A proline, the second of a back-to-back pair, lay in a loop beside a helical surface rich in charged side chains. Together, loop and helices formed the site for a nanobody on the TFIIS central domain-containing protein of Plectus sambesii.

Target sequence: EVGLPRTDSIASNMSDVSQDGSSSRKASPPTPTVRQTAIPPRPLEGDEVRVKCAKMLVDALKCGDMPDGTLDPEDLAARIEEKLFDSHRGTTDKYKASLRSRVFNLRDKKNPALRENVLTGVVAPERFAVMTT

Starting nanobody: QVQLQESGGGLVQAGGSLRLSCAASGTILRYRDMGWYRQAPGKERELVAGIKKDGGTEYADSVKSRFTISRDNAKNTVYLQMNSLKPEDTAVYYCAAWFFSFTSPPYWGQGTQVTVSS

Co-folded model of the target and the binder:
């Protein structure tokens, strides 16, 4: 256990609330009996902006009640982000502005149905990604 | 509810081969970095092989050139081909699915036992 921290650029993300159930001190040995820090594969090269943006989408999708039949918010966020990245051909200012607009729409208390429709697949994430307001 | 199901483990003689499979439901593996991990009794779980969503791979030094990770996105499945097995490879093998590798805890499978006899 002690030796693991040396190698990781890792899962130091044990993360707090939802990370690994206990971050940095871990217990992530959910199934195994010893505490263990799992070292993930190396992250995507050059994608720090995309990682932050995808996380913002996950958090926005999870910002309220989760209806029955909810698809995995991480899958949904990845589909939304990939569509925005491809549509703008990179992490341009327009990509960032569109990403923020989608996050705002998902958090809009005046229209909770939109978030719920994305969560349940009634609105496809690829369609949601390119909607204009 | 995400589920990862490993299969393909068993008892094999040293020098033999096994292929492990990890099939997923409730999540789409195309968007994830995947890893195979192993844990021998009394030891910590360690990464054996990883494959990024873009196809890049990495391996622990102890298995390099003997093990190959691959994925089939159409079948939503990740594989570990294990050749030239040694008794030291005896462990429970786990599949893990990561969102962007380092931003949240992974989903884990239940594990499959691999036992390599001398």
């Amino acid at each position: 256990e002690v030796g693991l921290p040396r190698t990781d650029s890792i899962a130091s993300n044990m993360s707090d609330v939802s990370q690994d159930g206990s971050s940095s001190r871990k217990a992530s040995p959910p199934t195994p009996t010893v505490r263990q820090t799992a070292i993930p594969p190396r992250p995507l090269e050059g994608d720090e902006v995309r990682v932050k943006c995808a996380k913002m989408l996950v958090d926005a999708l999870k910002c309220g009640d989760m209806p029955d039949g909810t698809l995995d918010p991480e899958d949904l966020a990845a589909r939304i982000e990939e569509k925005l990245f491809d549509s703008h051909r990179g992490t341009t200012d327009k990509y960032k502005a569109s990403l923020r607009s989608r996050v705002f729409n998902l958090r809009d208390k005046k229209n909770p149905a939109l978030r719920e429709n994305v969560l349940t697949g009634v609105v496809a994430p690829e369609r949601f990604a390119v909607m204009t307001t | 509810q995400v589920q990862l199901q490993e299969s393909g483990g068993g008892l094999v003689q040293a020098g033999g081969s096994l292929r492990l499979s990890c099939a997923a439901s409730g999540t789409i593996l195309r968007y994830r970095d995947m890893g195979w991990y192993r844990q021998a009794p009394g030891k910590e779980r360690e990464l054996v092989a990883g494959i990024k969503k873009d196809g890049g791979t990495e391996y622990a030094d102890s298995v390099k050139s003997r093990f190959t990770i691959s994925r089939d996105n159409a079948k939503n499945t990740v594989y570990l081909q294990m050749n030239s097995l040694k008794p030291e490879d005896t462990a429970v093998y786990y599949c893990a699915a990561w969102f962007f590798s380092f931003t949240s805890p992974p989903y884990w499978g239940q594990g499959t036992q691999v036992t390599v006899s001398s």

All structures and effects described here came from prediction, and none was confirmed by experiment. Numbering runs sequentially along each chain and follows no antibody scheme.

The proline was target P41. In the starting design, nanobody W98 in CDR3 rested against it and its neighbor P40, while F99 and F100 covered target V51, A54 and V58. In CDR1, R30 and R32 formed salt bridges with the target's acidic residues. Each trial changed the template, meaning the best design up to that point.

Trial 1 introduced D33L/S101N/S104Y, and the predicted effect was strongly negative. In the template, D33 in CDR1 only grazed target P41, while the two CDR3 serines brushed target R42 and E74. The variant could not be placed reliably on the target, so no new contacts were available to explain the loss.

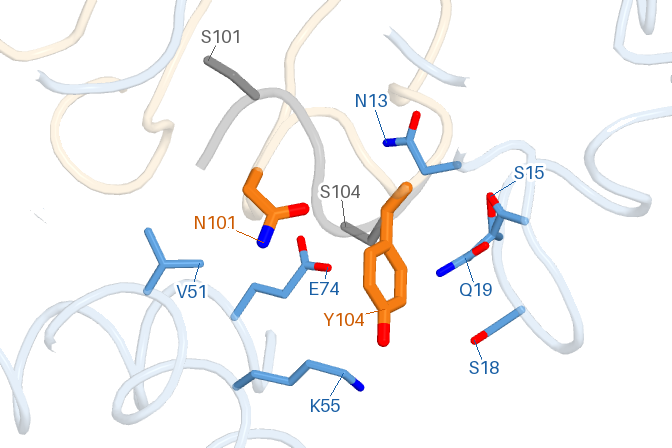
S101N and S104Y near target V51, K55 and E74, with old side chains in gray, new ones in orange and target residues in blue. Each close-up shows one of several predicted models, with close polar atoms joined by dashes; the text goes by what most predictions agree on, which may be fewer bonds.

Trial 2 introduced S101N/S104Y, which scored above the template. The binder shifted, setting N101 against target P43 and V51, and Y104 against target V58 and E74. Framework L47 also reached target P41. The larger side chains probably filled space the serines had left open, although their separate contributions were unknown. This variant became the template. It differed from trial 1 only in keeping D33, so leucine there had been costly in this setting.

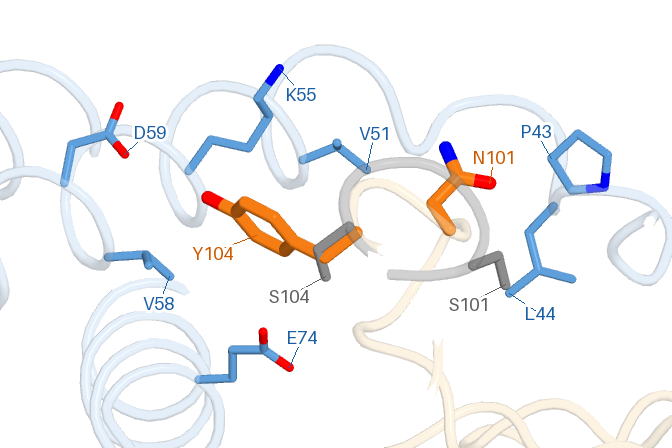
S101N and S104Y with target P43, V51, V58 and E74.

Trial 3 combined I28S/D33L in CDR1 and was strongly disfavored by the calculation. The backbone of I28 had hydrogen-bonded to target D75, which S28 scarcely reached. L33 made only a glancing contact with target P41, where D33 had held none steadily. As the binder moved, its Y37 and E58 lost hydrogen bonds to the backbone of target I39 and R42, suggesting a looser hold on the loop.

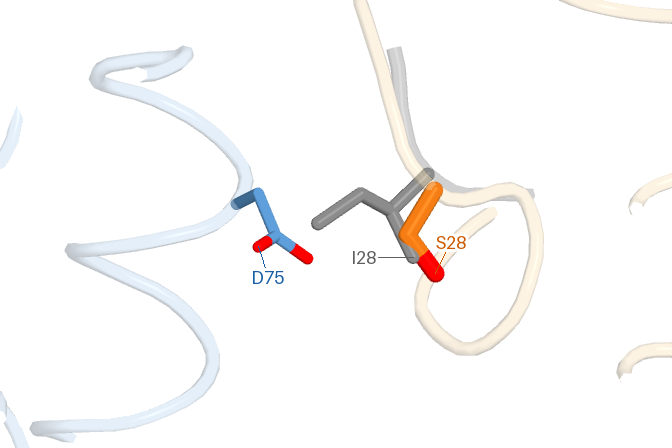
I28S beside target D75.

Trial 4, F99L/P106Y/Y107E in CDR3, scored far below the template. F99 had spanned target A54, V58 and E74, whereas L99 lay against E74 and A78. Y107 had hydrogen-bonded to target D72, and P106 had skimmed the target loop. In a different binding orientation, both replacements turned to target K55, Y106 through a backbone hydrogen bond and E107 through a salt bridge. These contacts apparently did not make up for the arrangement they displaced.

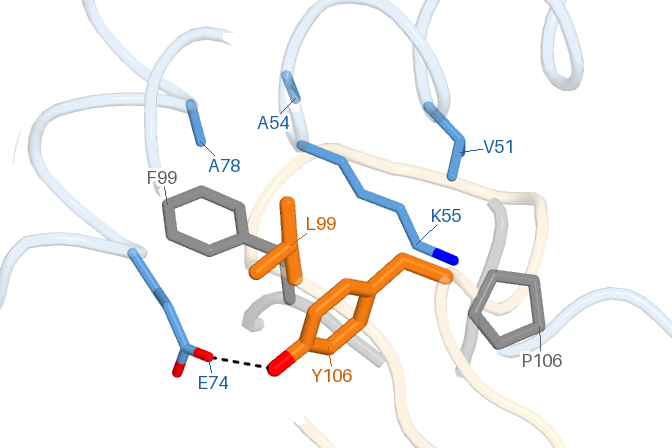
F99L and P106Y with target A54, K55, E74 and A78.

Trial 5 paired I28S/F102G, making the nanobody much less likely to bind, by the model. F102 in CDR3 had covered target P40, P41 and P43, and I28 had supplied the backbone hydrogen bond to target D75. No dependable complex emerged, and the loss could not be assigned to either change.

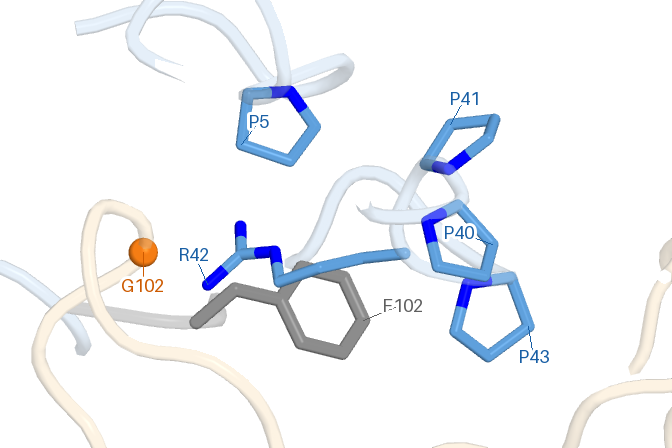
F102G beside target P40, P41 and P43.

In trial 6, I28N/N101S/P106A had a large negative predicted effect. The changes replaced the residue bonded to target D75, shortened the side chain lying against target P43 and V51, and removed a proline at the edge of the target loop. Losing that proline may have loosened CDR3, but the variant's position was too uncertain to tell.

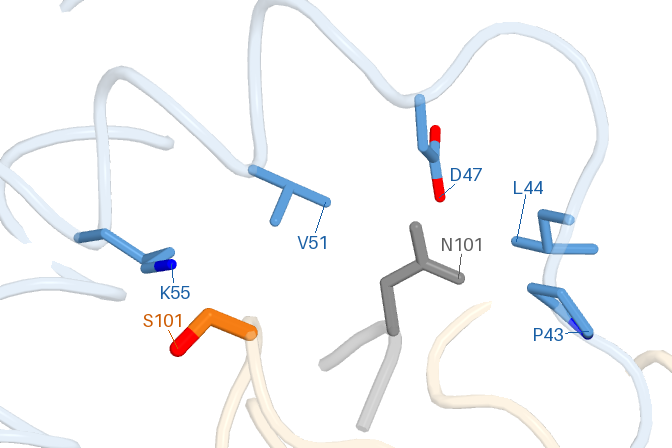
N101S with target P43, V51 and K55.

Trial 7 tested T27S/G50N/N101F, which the calculation strongly disfavored. T27 in CDR1 had hydrogen-bonded to target D75, G50 in CDR2 had lain just within reach of target P41, and N101 had met target P43 and V51. Added bulk at 50 or 101 might have crowded the loop, though no reliable complex was obtained to show it.

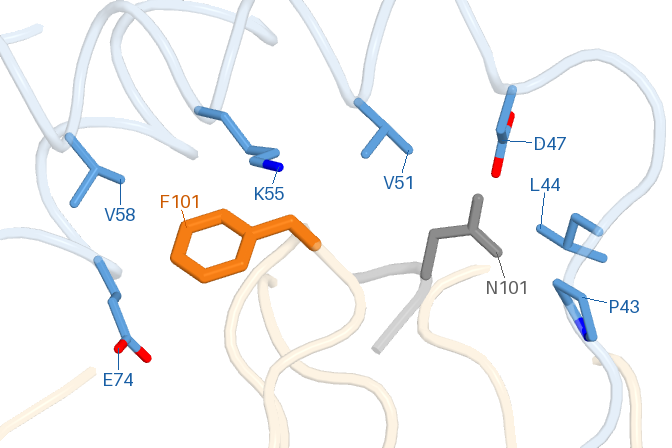
N101F with target P43, L44 and V51.

Trial 8 brought together D33L/K52R/F102G, and the predicted effect was positive. L33 now rested on target P41, a plausible match of nonpolar surfaces. In CDR2, K52 had touched target L44 and hydrogen-bonded to the backbone of target R42, whereas R52 lay along P43 and L44. G102 gave up nearly all of the phenylalanine's contact with the prolines. The binder shifted, and R30 formed a salt bridge with target D75 as T27 and I28 lost their bonds to it.

This variant became the template. Both D33L and F102G had appeared in poorly scoring designs, so their effects probably depended on the accompanying changes. Removing the phenylalanine may have let leucine settle against the prolines, but no variant tested that alone.

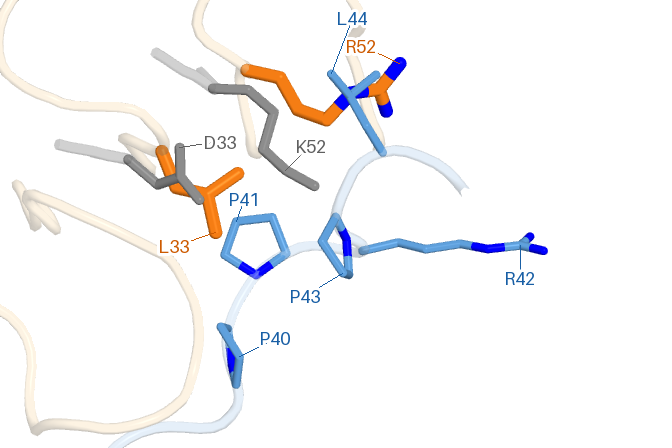
K52R and D33L along target P40, P41, R42, P43 and L44.

Trial 9, R30K/G102A/Y107R, scored well below the new template, a large drop. K30 retained the positive charge but lost the salt bridge to target D75. A102 gained contact with target P40 and P41, and R107 traded hydrogen bonds to target R35 and D72 for salt bridges to D72 and E74. The binder also slipped, losing contacts with target Q36, A38 and L44, which may have outweighed the new charge pairs.

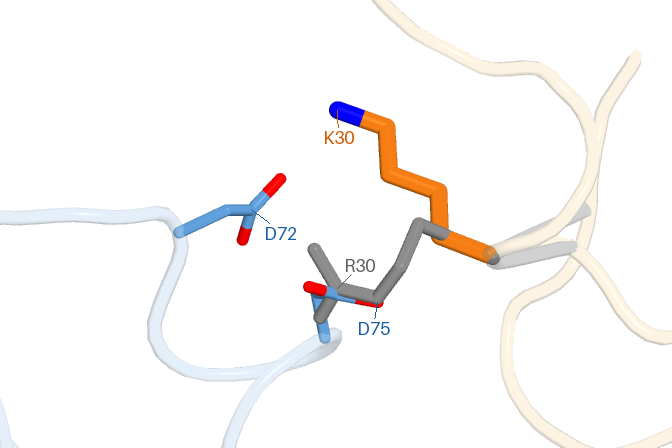
R30K beside target D72 and D75.

With N101S/P106T, trial 10 was far less likely to bind, by the model. N101 had lain against target P43 and V51, and P106 by now sat against target T37 and A38. Both changes thus affected residues that met the loop, and the calculation found no convincing placement for the variant.

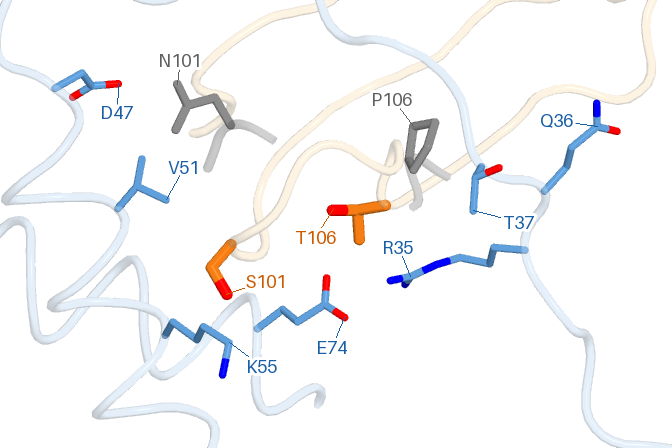
P106T and N101S with target R35, Q36, T37 and V51.

Trial 11 introduced R30H/Y104N, with a strongly negative predicted effect. H30 stayed against target R79, but a hydrogen bond to target D75 replaced the salt bridge. N104 held no steady contact where tyrosine had covered target V58 and E74, and neighboring T103 lost target K55. Weaker charge pairing and the missing aromatic surface could each have contributed.

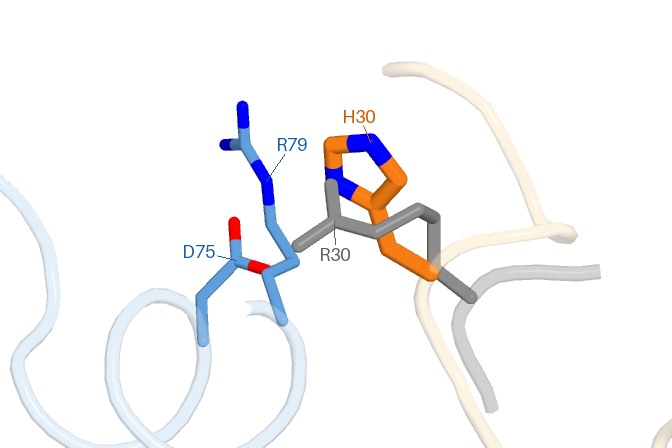
R30H beside target D75 and R79.

Trial 12 changed consecutive CDR3 residues, F99I/F100S/N101Y, and scored far below the template. F99 had rested against target E74 and D75, F100 against target A54, V58, E74 and A78, and N101 against target P43 and V51. The variant had no trustworthy placement. Serine was probably a poor substitute for a ring covering so much nonpolar surface.

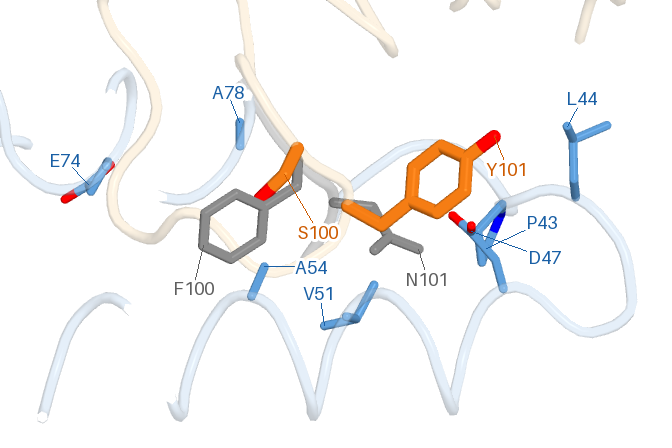
F100S and N101Y with target P43, V51, A54, E74 and A78.

In trial 13, D54L/F99R/P106D was heavily disfavored by the calculation. D54 in CDR2 had touched target L44, F99 target E74 and D75, and P106 target T37 and A38. Leucine beside a leucine and arginine beside acids looked chemically reasonable, yet no reliable complex formed in the model, leaving the cause unresolved.

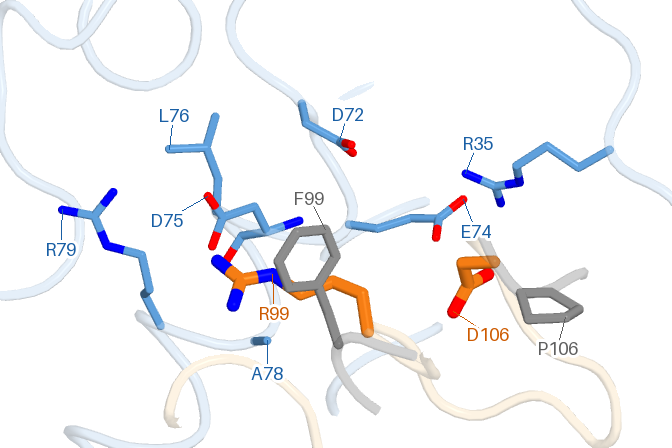
F99R and P106D with target R35, D72, E74 and D75.

Trial 14 made R30Y/P105Q, and the predicted effect was large and negative. Tyrosine could not reproduce the salt bridge from R30 to target D75. P105 in CDR3 had lain against target R35 and T37, with a backbone hydrogen bond to R35 that its rigid ring may have helped position. Where the variant would sit remained uncertain.

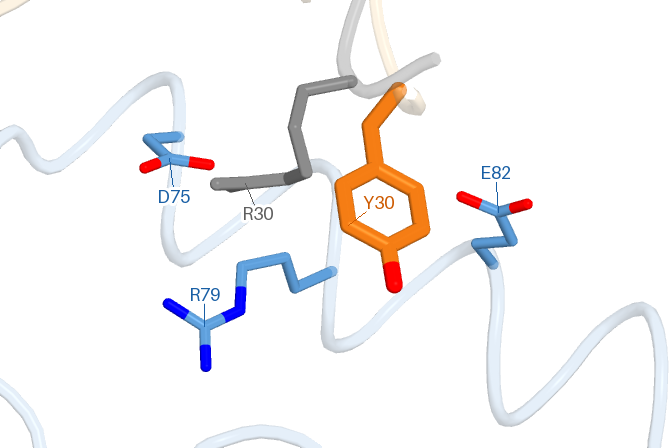
R30Y with target D75, R79 and E82.

Trial 15, R52T/N101S/Y104S, scored below the template, a plain but not large drop. T52 kept target L44 but lost P43, S101 only brushed target V51, and S104 no longer held target V58 or E74. Nanobody F100 gained target K55, while D54 lost target L44. The shorter side chains appeared to leave the same interface less well filled.

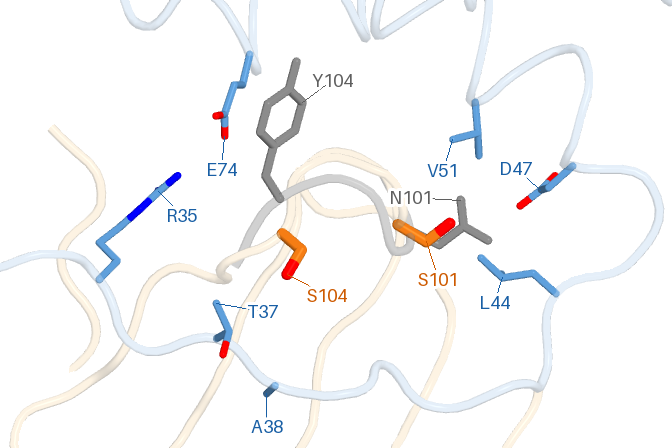
Y104S and N101S with target L44, V51 and E74.

Trial 16 tested R32K/R52Q/F100G, which was much less likely to bind, by the model. R32 had formed a salt bridge with target E81 and a hydrogen bond to the backbone of target A78. R52 had lain along target P43 and L44, and F100 across the helical patch around target A54 and V58. With all three replaced, the binder could not be placed with confidence, and the changes could not be judged separately.

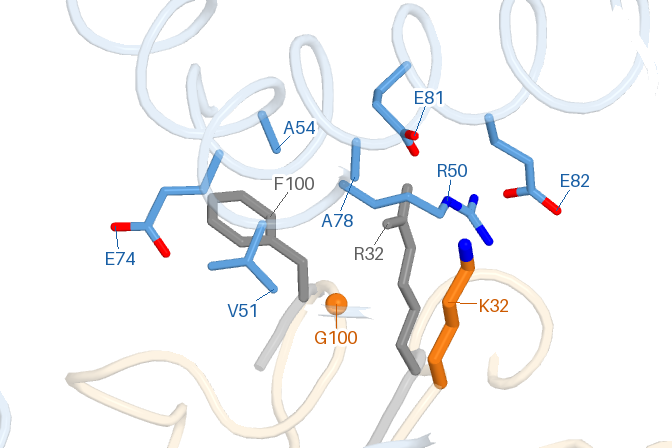
R32K and F100G with target A54, E74, A78 and E81.

The best design was that of trial 8, carrying D33L/K52R/S101N/F102G/S104Y. It scored far above the starting nanobody, and its interface was predicted with confidence.

Final nanobody: QVQLQESGGGLVQAGGSLRLSCAASGTILRYRLMGWYRQAPGKERELVAGIRKDGGTEYADSVKSRFTISRDNAKNTVYLQMNSLKPEDTAVYYCAAWFFNGTYPPYWGQGTQVTVSS

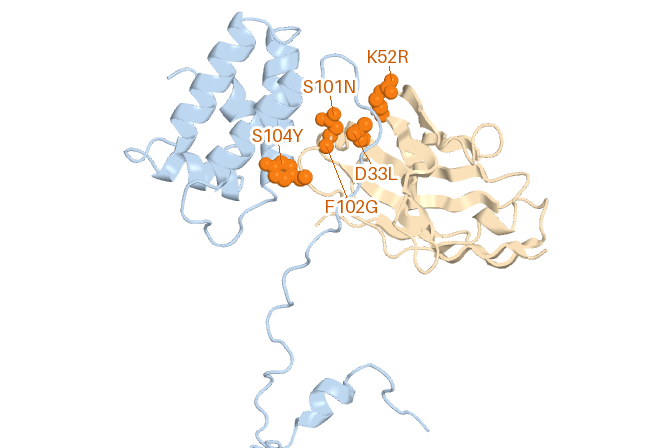
The whole final complex, with the target in pale blue, the nanobody in pale orange and side chains that differ from the start as orange spheres.

The predictions favored a binder that held both the loop and the helices, although grouped changes left individual preferences as inferences. Target P40 and P41 suited nonpolar partners, namely nanobody W98, L47 and, alongside R52 and G102, L33. Target P43 and L44 suited the long side chain of R52, with medium-sized N101 bridging P43 and V51. Nanobody P105, P106, Y107 and W108 lined target R35 to A38, while Y37 and E58 bonded to the loop's backbone.

On the helices, the calculation favored aromatic rings at 99, 100 and 104 over the surface around target A54, V58 and E74, and basic side chains at 30, 32 and 53 facing target D75, E81 and E82. It disfavored combinations that removed those rings, replaced R30 or the CDR3 prolines, put a large ring at 101, or gained salt bridges at the expense of the established fit.